Designing a minibinder against mitochondrial thioredoxin

A loop tryptophan, right beside an active-site cysteine, is the most distinctive residue of this site on mitochondrial thioredoxin. Near it lie a short helix bearing both hydrophobic and acidic side chains, and a loop whose backbone is open to hydrogen bonding. All structures and binding outcomes here are computed, and none has been measured.

The target sequence is: MAQRLLLRRFLASVTSRKLPQGGWAPLTSKALQTPQCSPGGPARTVFTTRVCSTSFNIQDGPDFQDRVVNSETPVVVDFHAQWCGPCKILGPRLEKMVAKQRGKVVMAKVDIDDHTDLAIEYEVSAVPTVLAIKNGDVVDKFVGIKDEDQLEAFLKKLIG

The starting design, a 64-residue minibinder, is: DEAELKALKREYIRLIKRKHYAMMELAKNGEDSDEARAAVEEYFDARIRSAIRKIKELKKKLAQ

Modelled complex:
């Protein structure tokens, strides 16, 4: 009971997120197997809630490696661009659908103008493009806008 | 070298952007048939794959 306190969240949480052992300390639930969210109720400290987000913007290559390739949770990767009108519709829609999965999947958003190397690596040829990545491997893909039913089917298939 | 790699990456993005606007133009003009969309995709995807290949090859050379 007391171990969940603390410590780790308040003090060393940020520094220990790079621990190779995956952070077993104080989170003895399934969340310890991923450096991902604990339940998103009103948080005691907001400073660690970035891990609780089911969607996030990729900052660089190492960020993508850590949060997508090495993720223990299936990841949907949304390749988008500022000049892409349909991307502005799909992004929020997909983000909503991912949030409904309660952490069984997370969403990584990649701007192809900022991260052209990532787009090239995954051979992206249009925007929006969404990749489903599981255990570091691309297992599914779609291009263009999908409605909520199509997105739900895509996510259910990925989650398994 | 690095300048060439940067230019190729810009061309890659430019091709994707041109493809995007070509598709939007088809839809706007009511010429959005399956054949027309497929022709646009074939034209741009061939060039995009070529750009990707050139970029990956140049990155290999620069890493040696």
């Amino acid at each position: 009971m007391a171990q969940r306190l603390l410590l780790r969240r308040f003090l060393a949480s940020v520094t220990s997120r790079k621990l190779p052992q995956g952070g077993w300390a104080p989170l003895t639930s399934k969340a310890l197997q991923t450096p991902q969210c604990s339940p998103g109720g009103p948080a005691r400290t907001v400073f660690t809630t970035r891990v609780c987000s089911t969607s996030f913007n990729i900052q660089d290559g190492p960020d993508f490696q850590d949060r997508v390739v090495n993720s223990e949770t299936p990841v949907v990767v949304d390749f988008h661009a500022q000049w892409c009108g349909p991307c502005k519709i799909l992004g929020p829609r997909l983000e909503k659908m991912v949030a409904k999965q309660r952490g069984k999947v997370v969403m990584a958003k990649v701007d192809i103008d900022d991260h052209t190397d990532l787009a090239i690596e995954y051979e992206v040829s249009a925007v929006p493009t969404v990749l489903a990545i599981k255990n570091g491997d691309v297992v599914d893909k779609f291009v263009g806008i999908k409605d909520e039913d199509q997105l739900e089917a895509f996510l259910k298939k990925l989650i398994g | 070298d690095e300048a060439e790699l940067k230019a190729l990456k810009r061309e890659y993005i430019r091709l994707i952007k041109r493809k995007h606007y070509a598709m939007m133009e088809l839809a706007k003009n009511g010429e959005d048939s399956d054949e027309a969309r497929a022709a646009v995709e074939e034209y741009f995807d061939a060039r995009i794959r070529s750009a990707i290949r050139k970029i990956k090859e140049l990155k290999k050379k620069l890493a040696q």

On the binder's first helix, K9, Y12 and I13 meet the target around T116, I16 and K19 address the loop around target S125, and K17 and H20 lie against target W83. The second helix sets I48 against target S125, while I52, I55, K56 and K59 line the target stretch from D117 to E123. Every substitution is in the binder, and each variant is compared with its parent, the best design at that point.

K59D is predicted to be neutral. The lysine forms a salt bridge with target D117, whereas the short, negatively charged aspartate finds no lasting partner, and the binder shifts its position. That salt bridge appears to contribute little, and the starting design remains the parent.

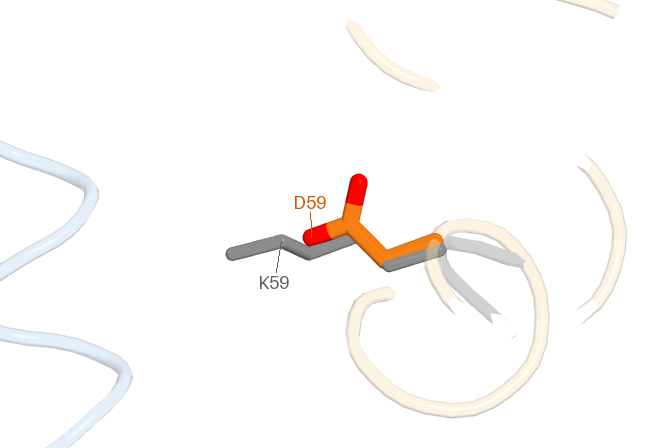
K59D is shown with the old binder laid onto the new pose, the old side chain gray and the new one orange; target residues are blue in close-ups, but none is near enough to appear here. Dashes in these pictures mark polar contacts in a single prediction; only those that persist from model to model count as bonds in the text.

The combination of Y12R, I13F and K19G is predicted to be strongly deleterious. In the parent, Y12 rests on target T116, A119 and I120 and hydrogen bonds to the backbone of A119 and V124. I13 covers target I112 and T116, and K19 bonds to the backbone of target S125. The variant cannot be placed reliably on the target, so there are no new contacts to interpret. Losing the tyrosine ring, adding bulk next door and putting glycine in a helix could each contribute.

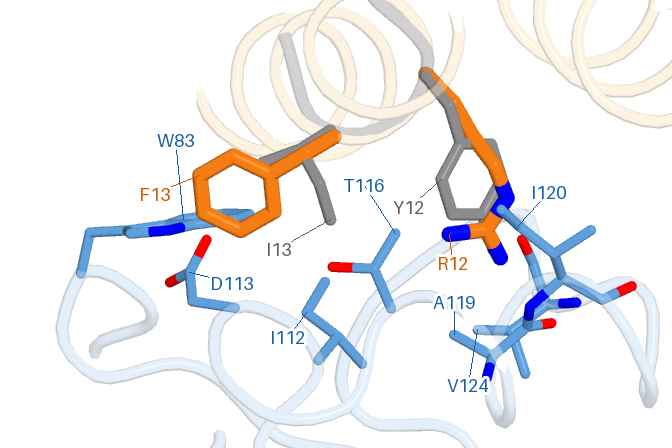
Y12R and I13F are laid onto the earlier design's pose, with target W83, I112, D113, T116, A119, I120 and V124.

Together, I16V, K17R and K56R give a neutral prediction. Valine keeps target S125 and A126 but no longer reaches I112, while binder I13 picks up target D113. R17 lies on target W83 as the lysine does. R56 preserves the salt bridge to target E123 and trades packing on I120 for hydrogen bonds to the backbone of I120 and E121. These conservative changes rearrange contacts for no net gain and are not kept.

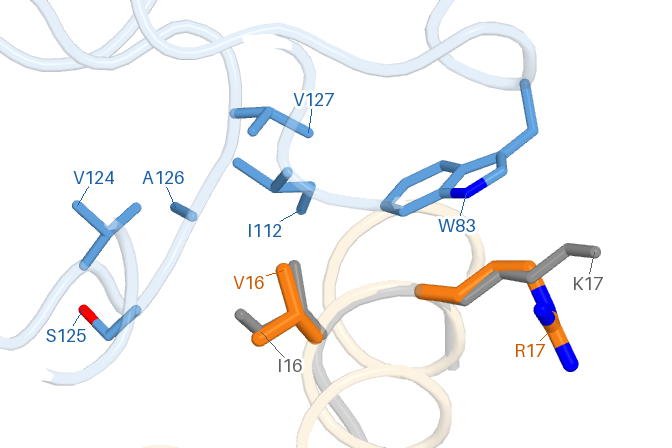
I16V and K17R appear with target W83, I112, V124, S125, A126 and V127.

A variant carrying I16A, D45R and I52V is predicted to be deleterious. Alanine gives up the isoleucine's packing on target I112, S125 and A126, R45 finds no stable partner, and V52 sits on target I120 instead of E123. The binder moves, Y12 loses target A119, and K19 loses its bond to the target S125 backbone. Since valine is tolerated at position 16, alanine may simply be too small, though the other substitutions could share the blame.

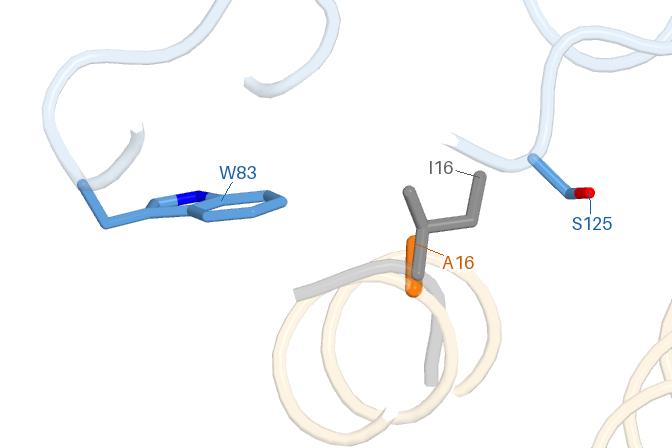
I16A is shown with target W83 and S125, the old binder laid onto the new pose.

For K59I, the prediction is neutral. Isoleucine cannot pair with target D117 and makes no persistent contact of its own, which again suggests that the interface can spare this salt bridge.

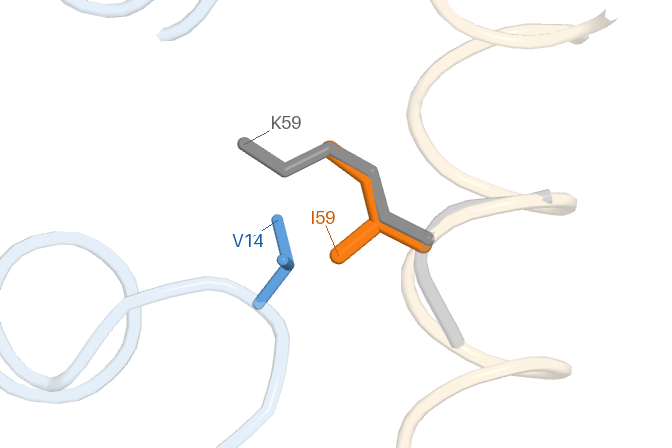
K59I is shown with target V14, the old binder laid onto the new pose.

The charge reversal K9E is also predicted to be neutral. Glutamate still leans on target T116, but it replaces a salt bridge to target D117 with a nearby like charge. Perhaps solvent screens the repulsion, or the packing that both side chains supply matters more than their charge.

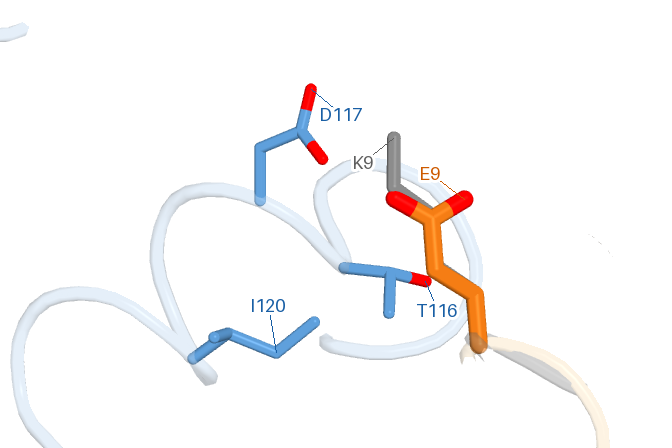
K9E appears beside target T116, D117 and I120.

On its own, I48A is predicted to be deleterious. Isoleucine sits against target S125, which alanine only grazes. The effect spreads to the other helix, where K19 loses its hydrogen bond to the target S125 backbone and rests on A126 instead. A reasonable inference is that the bulk of I48 both covers this loop and helps hold the geometry that K19 needs.

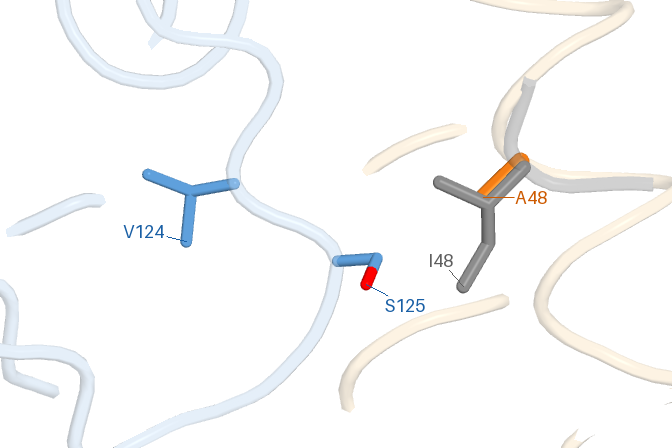
I48A is drawn with target V124 and S125.

Y21I comes out neutral in the prediction. This tyrosine only brushes target W83, and isoleucine has no consistent contact at all, so the ring seems to have little interface role to lose.

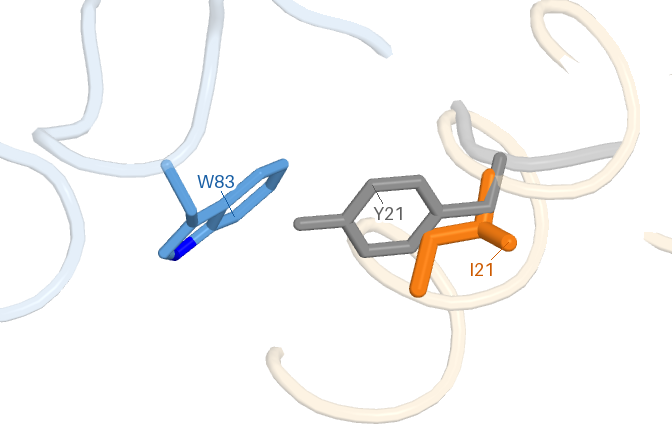
Y21I is shown near target W83.

Combining Y12Q, I13M and K59E is predicted to be severely deleterious. Glutamine only skims target A119, I120 and V124, without the tyrosine's packing or backbone hydrogen bonds, and binder I16 comes away from target I112 and A126. Methionine retains target I112 and T116 and adds D113, while E59 brings a like charge close to target D117. The loss of Y12 is the likeliest cause, since a flexible amide is a poor stand-in for a broad ring tipped with a hydroxyl, but it is not tested alone.

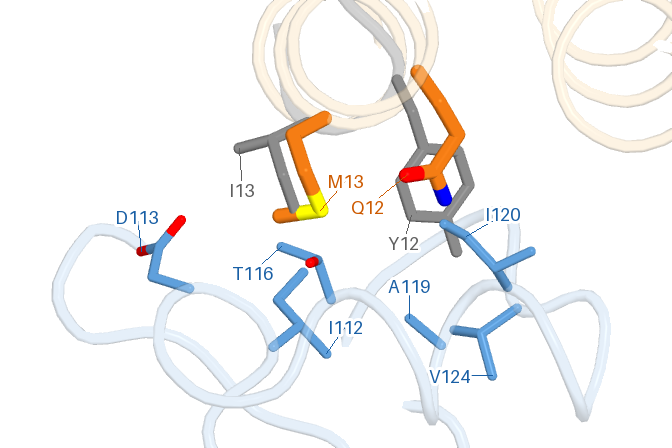
Y12Q and I13M appear with target I112, D113, T116, A119, I120 and V124.

K59Y is predicted to be neutral. A hydrogen bond to target D117 takes the place of the salt bridge. With aspartate, isoleucine and tyrosine all performing about like lysine, position 59 looks permissive.

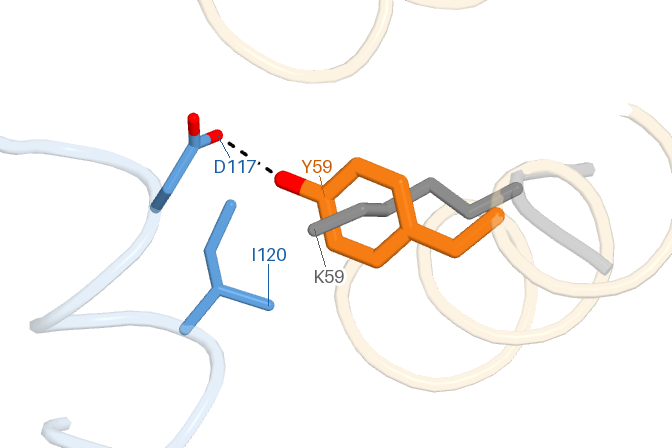
K59Y is drawn beside target D117 and I120.

The set K17R, E25A and K60R is predicted to be beneficial. R17 lies against target W83, as K17 does, and positions 25 and 60 have no sustained target contact before or after. Arginine's flat guanidinium group can stack well on an indole ring, and alanine favors helices. However, K17R also belongs to an earlier neutral variant, and the contacts do not reveal the source of the gain. All three substitutions are carried forward in the new parent.

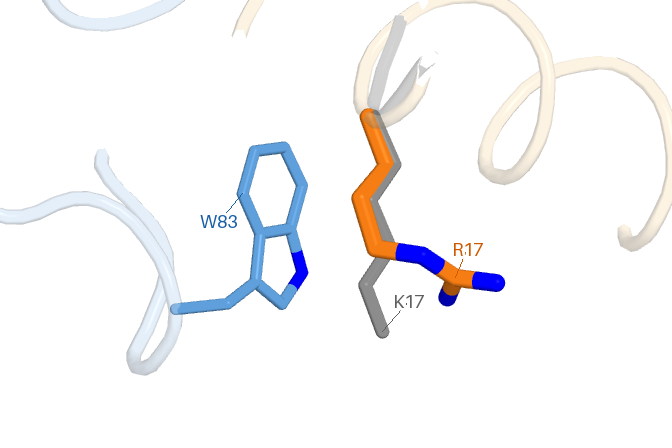
K17R is shown with target W83.

Against this parent, K19M, I52V and K59A together are predicted to be deleterious. Methionine rests on target A126 but lacks the amino group that bonds to the target S125 backbone. The smaller V52 scarcely reaches target I120 and E123, both of which I52 contacts in this parent, and A59 drops the salt bridge to target D117. Given the tolerance at position 59, the changes at 19 and 52 are the more plausible causes.

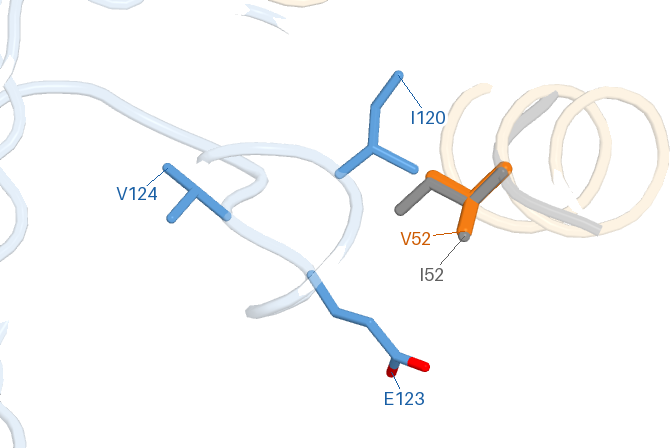
I52V appears with target I120, E123 and V124.

The single substitution I48R has a strongly deleterious predicted effect. Arginine still contacts target S125, but the first helix is disturbed: K9 trades target T116 for I120, and Y12 loses both its packing on target T116 and its bond to the A119 backbone. A long, charged side chain here may keep the binder from seating as before. Taken with I48A, this suggests that the position needs compact hydrophobic bulk.

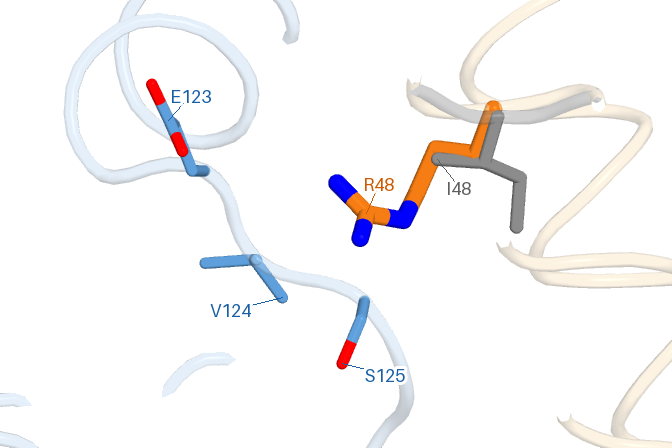
I48R is shown with target E123, V124 and S125, the old binder laid onto the new pose.

Taken alone, I16V is predicted to be neutral. Valine again holds target S125 and A126 while giving up I112, and binder I13 gains target D113. Y12 also loses its hydrogen bond to target A119, so the loss of that bond is probably not enough by itself to explain the I48R result. The parent keeps its isoleucine.

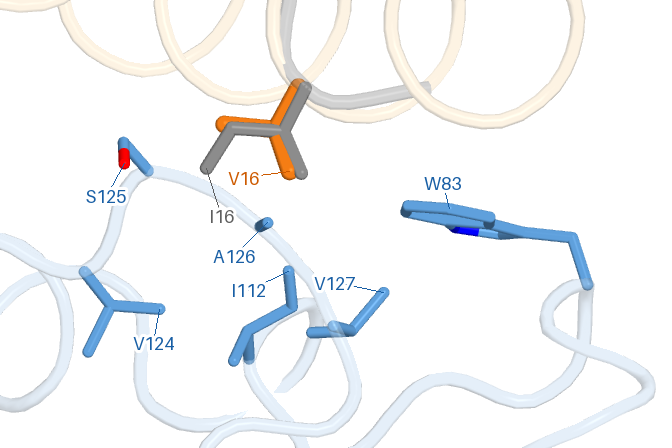
I16V is drawn among target W83, I112, V124, S125, A126 and V127.

With K19L, I48T and K56R, the predicted effect is deleterious. Leucine lies on target A126 and cannot make the lysine's bond to the S125 backbone. Threonine still touches target S125 but is smaller and more polar than isoleucine. R56 keeps the salt bridge to target E123 and bonds to the backbone of I120 and E121, and binder I16 gains target V127, yet these additions do not compensate. As K56R is tolerated in another combination, suspicion falls on positions 19 and 48.

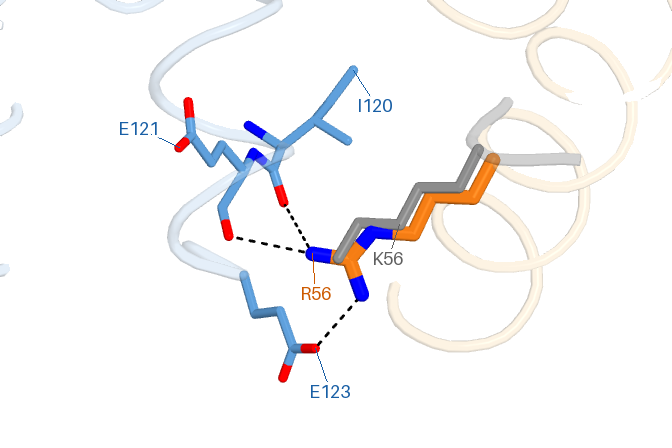
K56R appears with target I120, E121 and E123.

D1G is predicted to be beneficial, and it is kept. Neither aspartate nor glycine makes a lasting target contact from this position at the binder's N terminus. The substitution removes a negative charge and adds flexibility, but the contacts do not explain the improvement.

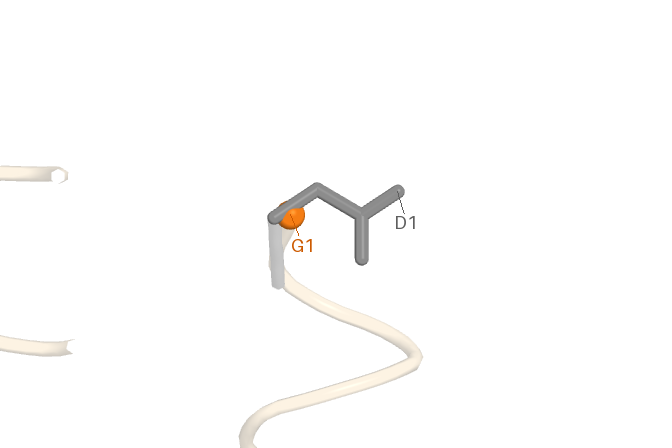
D1G is shown with no target residue close enough to be drawn.

The best design overall therefore carries D1G, K17R, E25A and K60R. It is predicted to be far better than the start, with a confidently modelled interface whose contacts are essentially the original ones.

Its sequence is: GEAELKALKREYIRLIRRKHYAMMALAKNGEDSDEARAAVEEYFDARIRSAIRKIKELKRKLAQ

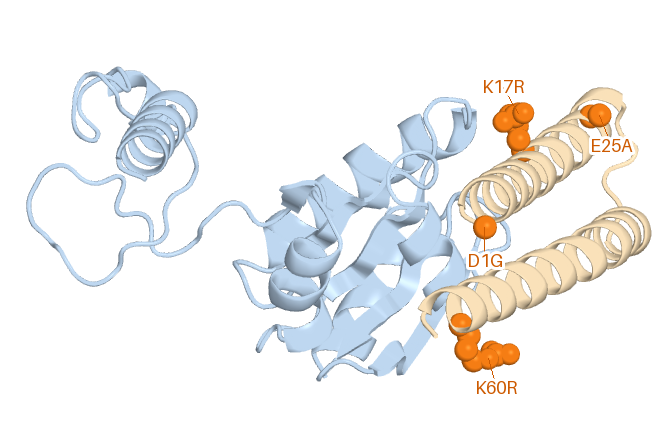
The whole final complex has the target in pale blue and the binder in pale orange, with side chains that differ from the start as orange spheres.

Against this target, the predictions favor a binder that combines hydrophobic packing with hydrogen bonds to exposed backbone. The apparent anchor is a tyrosine at position 12, lying across target T116, A119 and I120 and bonding to the backbone of A119 and V124. At target S125, they favor isoleucine at 48 and a hydrogen bond donor such as lysine at 19. Every variant that loses the K19 bond fares worse, although that position is never changed alone. Position 16 accepts isoleucine or valine, and isoleucines at 13, 52 and 55 complete the packing, though their separate contributions are untested. Target W83 is covered by arginine at 17 and by H20, which is never varied.

The salt bridges from positions 9 and 59 to target D117 appear dispensable, and changes outside the interface can help in ways that contacts do not show. The predictions argue most directly against a very small or a long, charged side chain at 48. On the evidence of combined substitutions, they also discourage replacing Y12, removing the donor at 19, and trimming position 16 to alanine or 52 to valine.